Mutations in an antibody Fv against the bacterial mRNA interferase RelE/StbE

The surface that this Fv covers on the mRNA interferase RelE/StbE is made up of the target's N-terminal segment, an acidic stretch of loop and strand beside it, and a nearby helical patch. Every structure, contact and effect on binding described here comes from a computational assessment of the predicted interface, and none is measured.

Target sequence: MPFEILYHPDVKLYDLQNIDKKTREKIKNVIEKRLRVAPQHYGKPLRKTLKGYWKLRVGDYRVVFKISGDEIWILGIIHRKDVY

Starting Fv: VH: DVQLQESGPSLVKPSQTLSLTCSVTGDSVKKRGFSWIRKFPGNRLEYMGYVFSRGSTYYNPSLKSRISITRDTSKNQYYLDLNSVTTEDTATYYCANNRLTYWGQGTLVTVSA VL: DIVLTQSPATLSVTPGNSVSLSCRASQSIEPILHWYQQKSHESPRLLIKFANELESGIPSRFSGSGSGTDFTLSINSVETEDFGMYFCQQSYDYTGTFGGGTKLEIK

The two are predicted to dock like this:
């Protein structure tokens, strides 16, 4: 069964605003096509202090998310060059 | 321990609305999503639709706008309404969680004049 | 729409023998395919999720394989309790389509 995708307000306000429209649409399409149907299949679990959170790579971006029941919360969309 | 139980009429006349209730125990319709599936004579299964934990719905296009799935979170129940039924809607109706790991026992609904 | 075609429609087997059931999708659904068993007068029971992941509590004689369009459910050494209907189901898209089923019956 598909999950319900929810974007954290900060992702809408900050992360997505820093990404050009074409790339933003591609990233959102991959999120909704893959995470909506099989988040634990396509995602990788994070460890240590981020235990319970997941990541999905989309090109040069990392999508950080969590799974809560039938909901998937998109918590970050981060370019890999911006990861220090 | 999750349990689901269908209830409603076993006989409905053509052109009427088929209305079913699913009572859920051991889980919450406010926190989880739930589904309606039916099995026709001849053993064909059809995924009719589902409601998500936040109340949004998805309906199988084959049912067009005849289907409605609603819920009452205070009673921990969700409902199926199927409008304008015909004899082709005769089936066993199941409620289930959206993961399809828990199913009700099913209720046979016959549509006959 | 994604159509799942199951074959054979009926499979007769003597207990103790092994069988394979086929499910073919009209387009690639990656491994997003699940297998259910339904015995007479019972509700469906999930056996295999994501093509090859055995559900908790399901006997190890059940296994699944495939990806893309061609999927197989295998039962090693069929037991009398295994007779009934078997359905594949995709959750690759919102329609959640089921296959037409295979009836496994005693030979």
């Amino acid at each position: 069964m598909p999950f319900e995708i929810l974007y954290h307000p900060d992702v809408k306000l900050y992360d997505l605003q820093n990404i050009d429209k074409k790339t933003r649409e591609k990233i959102k399409n991959v999120i909704e096509k893959r995470l909506r149907v099989a988040p634990q299949h396509y995602g990788k679990p994070l460890r240590k202090t981020l235990k319970g959170y997941w990541k999905l790579r989309v090109g040069d971006y990392r999508v950080v998310f969590k799974i809560s029941g039938d909901e998937i919360w998109i918590l970050g969309i981060i370019h890999r060059k911006d990861v220090y | 321990d999750v349990q689901l139980q269908e209830s409603g009429p076993s006989l409905v006349k053509p052109s009427q609305t088929l209305s079913l209730t699913c009572s859920v125990t051991g889980d919450s319709v406010k926190k989880r999503g739930f589904s309606w599936i039916r099995k026709f004579p001849g053993n064909r299964l059809e995924y009719m639709g589902y409601v998500f934990s936040r109340g949004s719905t998805y309906y199988n296009p084959s049912l067009k706008s005849r289907i409605s799935i609603t819920r009452d979170t205070s009673k921990n129940q969700y409902y199926l309404d199927l409008n304008s039924v015909t004899t082709e809607d005769t089936a066993t109706y199941y409620c289930a969680n959206n993961r399809l790991t828990y199913w009700g026992q099913g209720t046979l609904v016959t549509v006959s004049a | 729409d994604i159509v799942l075609t199951q074959s054979p429609a009926t499979l007769s087997v003597t207990p103790g023998n092994s069988v394979s059931l086929s499910c073919r999708a009209s387009q690639s659904i990656e491994p997003i395919l699940h297998w259910y068993q339904q015995k007479s007068h019972e509700s469906p029971r999930l056996l295999i999720k994501f093509a090859n992941e055995l559900e908790s509590g399901i006997p190890s004689r059940f296994s699944g394989s495939g990806s893309g369009t061609d999927f197989t459910l295998s039962i090693n050494s069929v037991e009398t309790e295994d007779f009934g209907m078997y359905f594949c189901q995709q959750s690759y898209d919102y329609t959640g389509t089921f296959g037409g089923g295979t009836k496994l019956e005693i030979k």

Binder residues carry H: for the heavy chain or L: for the light chain and are numbered sequentially along each chain. Residues without a prefix belong to the target. At the start, the heavy chain covers Met1 through Glu4, Leu6, Asp70 and Glu71, while the light chain lies over Lys33, Arg36, Ala38, His41 and Tyr42.

The first design carries H:R99H in CDR-H3. H:Arg99 hydrogen-bonds to the Met1 backbone, rests against Phe3 and forms a salt bridge with Asp70. Applied to the starting Fv, the mutation is predicted to be binding-neutral, and it is not kept. The histidine touches Met1 and Phe3 without the polar contacts, so its packing may roughly offset their loss.

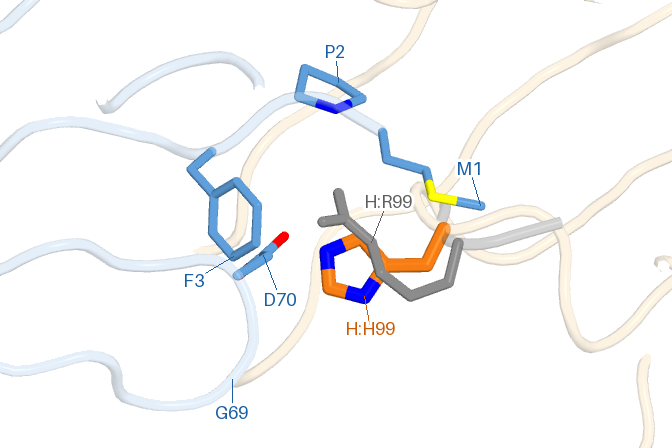
H:R99H, with the old side chain in gray, the new one in orange, and target residues including Met1, Phe3 and Asp70 in blue. Only one of the repeated predictions is pictured each time, with dashes for its possible hydrogen bonds; a bond that most other predictions lack is treated as absent in the text.

H:R99Y replaces the same arginine, with its links to Met1, Phe3 and Asp70. Relative to the starting Fv, it seems to leave predicted complex formation unaffected, and arginine stays. The tyrosine keeps only the Phe3 contact, while H:Ser53 picks up hydrogen bonds to Asp70 that may compensate for the missing salt bridge.

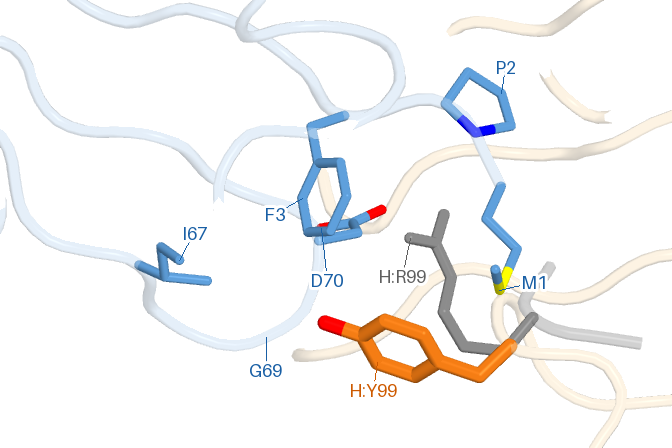
H:R99Y among target residues Met1, Pro2, Phe3, Ile67, Gly69 and Asp70.

In CDR-L3, L:Y94D changes a tyrosine that leans on Arg36 in the helical patch. This variant is expected to bind far more strongly than the starting Fv and becomes the best design so far. The aspartate forms a salt bridge with Arg36, and pairing that charge is the likely source of the gain. Elsewhere, H:Tyr50 gains a hydrogen bond to Arg36, H:Arg99 gains one to the Pro2 backbone, and L:Ile32 reaches Val37. The hydrogen bonds from H:Ser56 to Glu4 and from L:Tyr92 to Lys33 disappear.

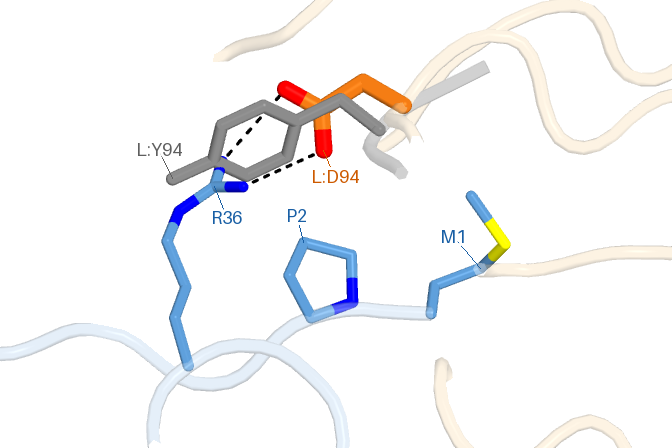
L:Y94D with target residues Met1, Pro2 and Arg36.

H:R99H is next made with L:Asp94 in place. Here the arginine bonds to the backbones of Met1 and Pro2, as well as meeting Phe3 and Asp70. In terms of predicted binding, the variant is impaired against the best design so far and is dropped. The histidine touches only Phe3. A mutation that is neutral in the starting Fv now has a cost, perhaps because the arginine is more fully engaged and the histidine no longer reaches Met1.

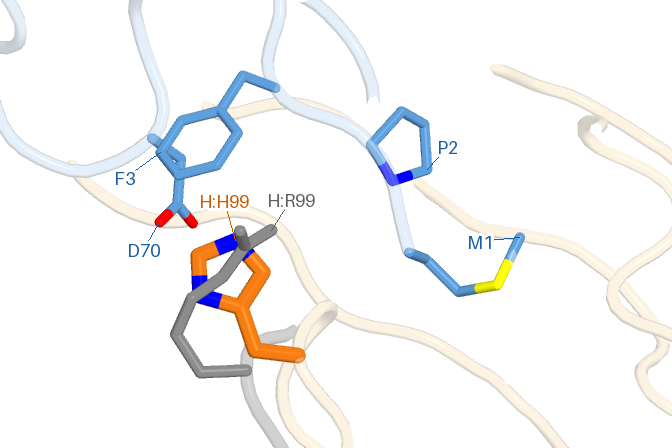
H:R99H with target residues Met1, Pro2, Phe3 and Asp70.

L:D94W exchanges the aspartate paired with Arg36 for tryptophan. It is computed to be a large loss for binding, so aspartate stays. The indole lies against Pro2 and Arg36, but the salt bridge is gone, as is the hydrogen bond from H:Tyr50. With both tyrosine and tryptophan faring much worse than aspartate, this position appears to need charge complementarity more than aromatic surface.

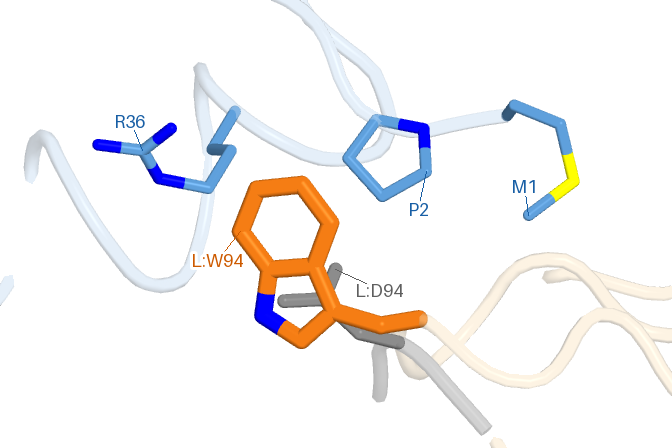
L:D94W with target residues Met1, Pro2 and Arg36.

One position earlier, L:D93L replaces an aspartate that only grazes Met1. In this mutant, modelled target binding is diminished, and the change is discarded. The leucine finds no lasting contact with the target. H:Arg32 leaves Gly69, H:Tyr47 leaves Met1 and H:Tyr50 loses its bond to Arg36, although other residues add packing at Met1, Pro2 and Tyr42. The aspartate's own contacts do not explain the result; it may help shape the loop or add useful negative charge near Arg36.

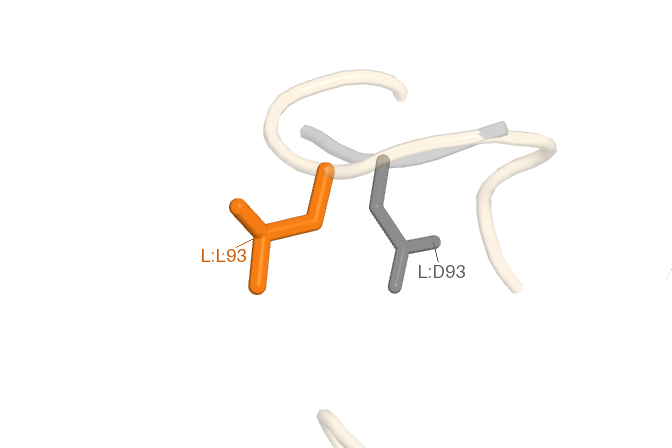
L:D93L, with no target residue near enough to be drawn.

H:R99M puts a long, uncharged side chain in place of the arginine that spans the N-terminal backbone, Phe3 and Asp70. Applied to the best design so far, it disfavors predicted binding and is not kept. Methionine retains only the Phe3 contact, and H:Ser53 shifts its hydrogen bonding from Glu71 to Asp70. Nonpolar length alone apparently cannot stand in for the guanidinium group.

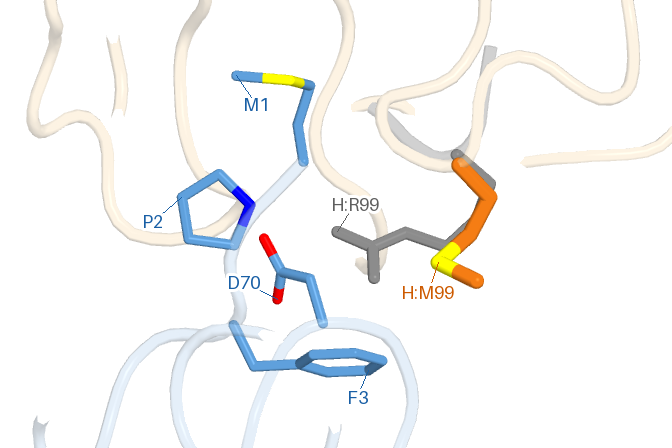
H:R99M with target residues Met1, Pro2, Phe3 and Asp70.

Also in CDR-H3, H:N98L replaces an asparagine whose backbone hydrogen-bonds to the backbone of Met1. Relative to the best design so far, it seems to favor complex formation in the model, and it is carried forward alongside L:Y94D. The leucine trades that hydrogen bond for packing against Met1 and Asp70, and H:Leu100 now touches Met1 too. A more hydrophobic enclosure for the methionine probably accounts for the improvement.

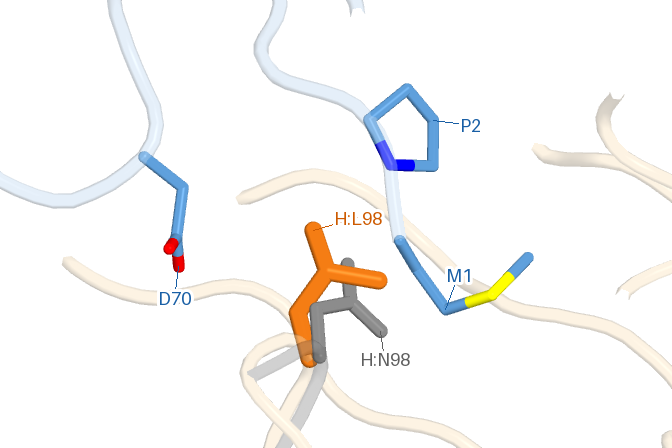
H:N98L with target residues Met1, Pro2 and Asp70.

In CDR-H2, H:S56R lengthens a residue that now makes only marginal contact with Glu4. The variant is expected to bind on par with the best design so far, and serine stays. The arginine forms a salt bridge with Glu4 but also brings its positive charge close to Arg36, so attraction and repulsion may cancel.

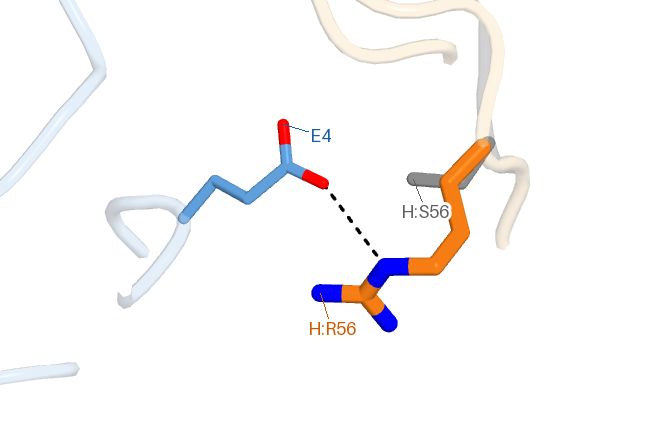
H:S56R with target residue Glu4.

H:Y50F removes the hydroxyl from a CDR-H2 tyrosine that sits against Pro2 and hydrogen-bonds to Arg36. Binding-wise, the variant is predicted to be essentially unchanged, and it is not adopted. Phenylalanine keeps the Pro2 contact and gives up the hydrogen bond. This suggests that the bond contributes little, and that its loss is unlikely to be the main problem with L:D94W or L:D93L.

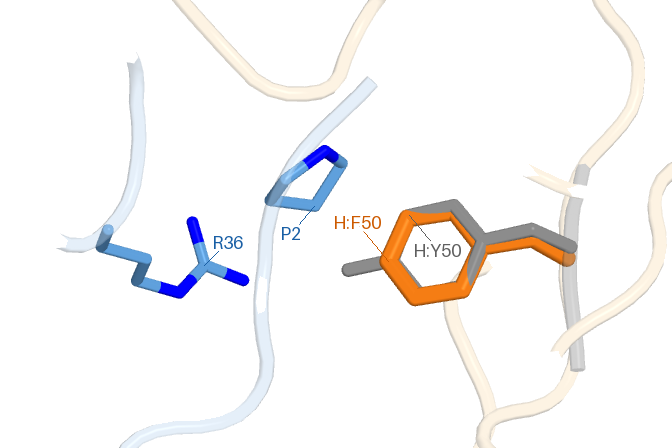
H:Y50F with target residues Pro2 and Arg36.

H:L98F enlarges the leucine that lies against Met1 and Asp70. It is a large predicted loss for binding, and leucine stays. The phenylalanine touches Met1, Pro2, Phe3 and Asp70 and restores the backbone bond to Met1, while H:Ser53 gains bonds to Asp70. However, H:Phe52 and H:Arg99 both lose hold of Pro2, and H:Tyr50 loses its bond to Arg36. The ring is probably too bulky, making its own contacts at its neighbors' expense.

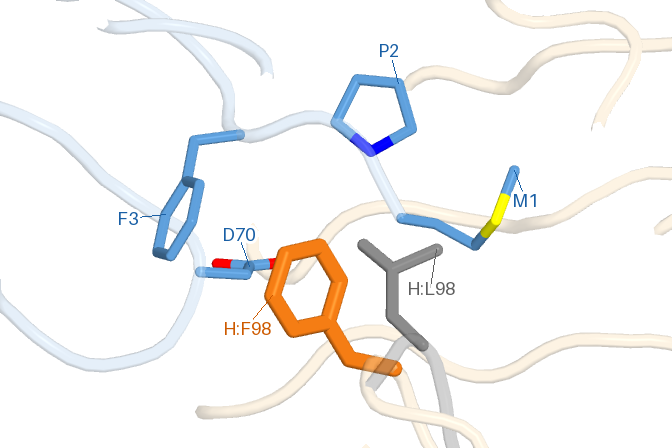
H:L98F with target residues Met1, Pro2, Phe3 and Asp70.

H:R99Q substitutes a neutral amide for the arginine that contacts Met1, Pro2, Phe3 and Asp70. In this mutant, computed target binding is greatly diminished, and arginine is retained. Glutamine manages only a hydrogen bond to Asp70. H:Tyr47, H:Leu98 and H:Leu100 all come away from Met1, while L:His34 meets it, H:Leu98 touches Pro2 and H:Ser56 bonds to Glu4. Besides supplying a charge, the arginine may hold the N-terminus in its hydrophobic seat.

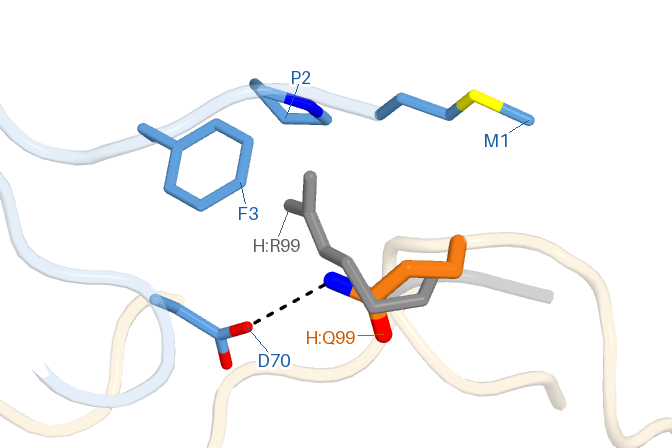
H:R99Q with target residues Met1, Pro2, Phe3 and Asp70.

H:F52V shrinks the CDR-H2 side chain that stretches across Pro2, Phe3 and Glu4. The variant is expected to bind more weakly than the best design so far and is set aside. Valine reaches only Glu4, and H:Ser53 turns from Glu71 to Glu4. H:Leu98 gains contact with Pro2, but H:Leu100 loses Met1 and L:Ile32 loses Val37. A broad ring seems better suited to covering this extended segment.

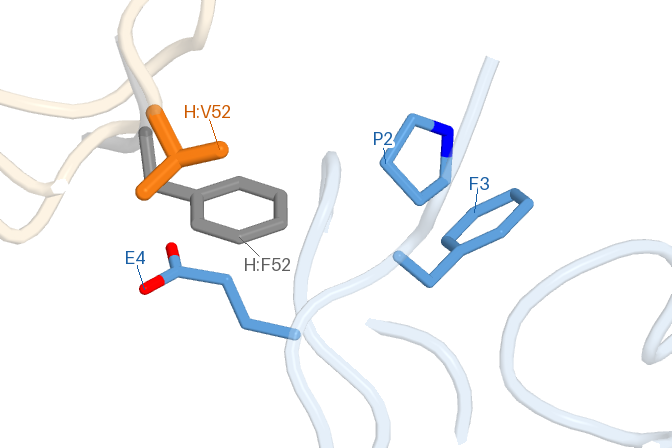
H:F52V with target residues Pro2, Phe3 and Glu4.

In CDR-L1, L:I32V trims an isoleucine that touches Val37 and Tyr42. Relative to the best design so far, it seems to leave modelled complex formation unaffected, and isoleucine stays. Valine just brushes Val37 and no longer meets Tyr42, which suggests that this packing carries little of the interface.

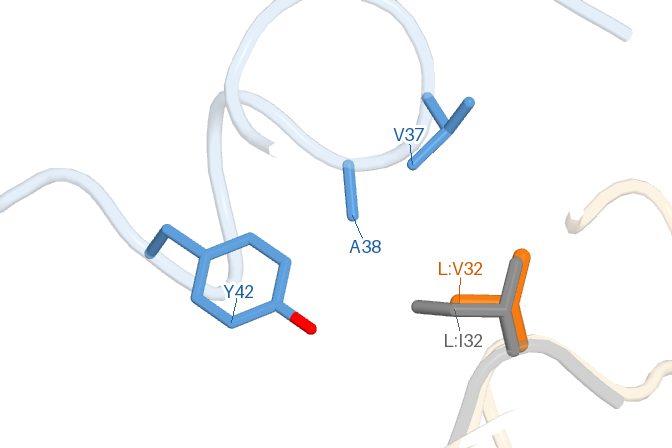
L:I32V with target residues Val37, Ala38 and Tyr42.

H:R99N places a short amide where arginine engages the Met1 and Pro2 backbones, Phe3 and Asp70. By prediction, this variant shows weaker binding than the best design so far, and it is not kept. Asparagine touches only Met1. As with glutamine, H:Tyr47, H:Leu98 and H:Leu100 release Met1, L:His34 meets it, and H:Ser56 bonds to Glu4. Losing arginine's reach and charge is again the likely cause, though the contacts do not explain why glutamine costs more.

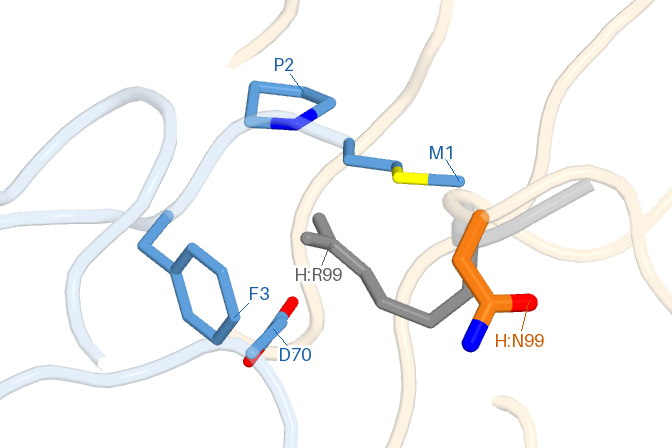
H:R99N with target residues Met1, Pro2, Phe3 and Asp70.

The best design overall is H:N98L/L:Y94D. It is predicted to bind far better than the starting Fv, and its interface is modelled with confidence.

Final Fv: VH: DVQLQESGPSLVKPSQTLSLTCSVTGDSVKKRGFSWIRKFPGNRLEYMGYVFSRGSTYYNPSLKSRISITRDTSKNQYYLDLNSVTTEDTATYYCANLRLTYWGQGTLVTVSA VL: DIVLTQSPATLSVTPGNSVSLSCRASQSIEPILHWYQQKSHESPRLLIKFANELESGIPSRFSGSGSGTDFTLSINSVETEDFGMYFCQQSYDDTGTFGGGTKLEIK

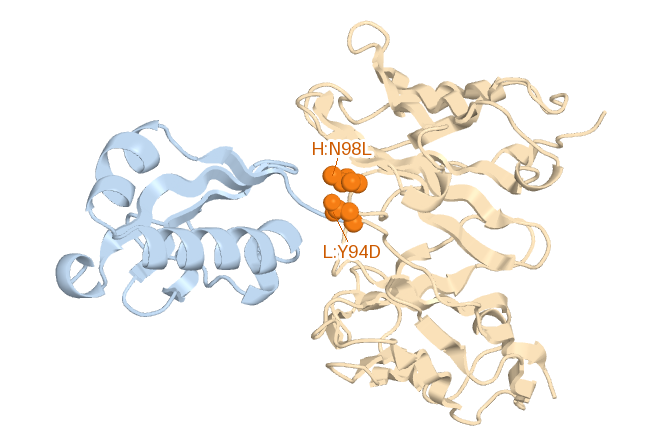
The whole final complex, with the target in pale blue, the binder in pale orange and the H:N98L/L:Y94D side chains as orange spheres.

Against this target, the predictions favor a binder that pairs the charges of Arg36 and Asp70 and fits closely around the N-terminus. Arg36 is best met by aspartate at L:94. Met1 suits a medium-sized aliphatic residue, leucine at H:98, with H:Tyr47 and H:Leu100 alongside. At H:99, arginine ties the N-terminal backbone to Asp70 while covering Phe3; histidine and tyrosine are tolerated in the starting Fv, but every replacement tried with L:Asp94 present lowers predicted binding. The predictions also favor an aromatic ring at H:52 over Pro2 through Glu4, and aspartate over leucine at L:93 despite its slight contact.

The H:Tyr50 hydroxyl and the extra methyl of L:Ile32 appear dispensable, and arginine at H:56, close to Arg36, brings no predicted benefit. The changes the predictions argue against are aromatic residues at L:94, a bulky ring at H:98, a small side chain at H:52, a hydrophobic one at L:93, and giving up H:Arg99 once Arg36 is paired.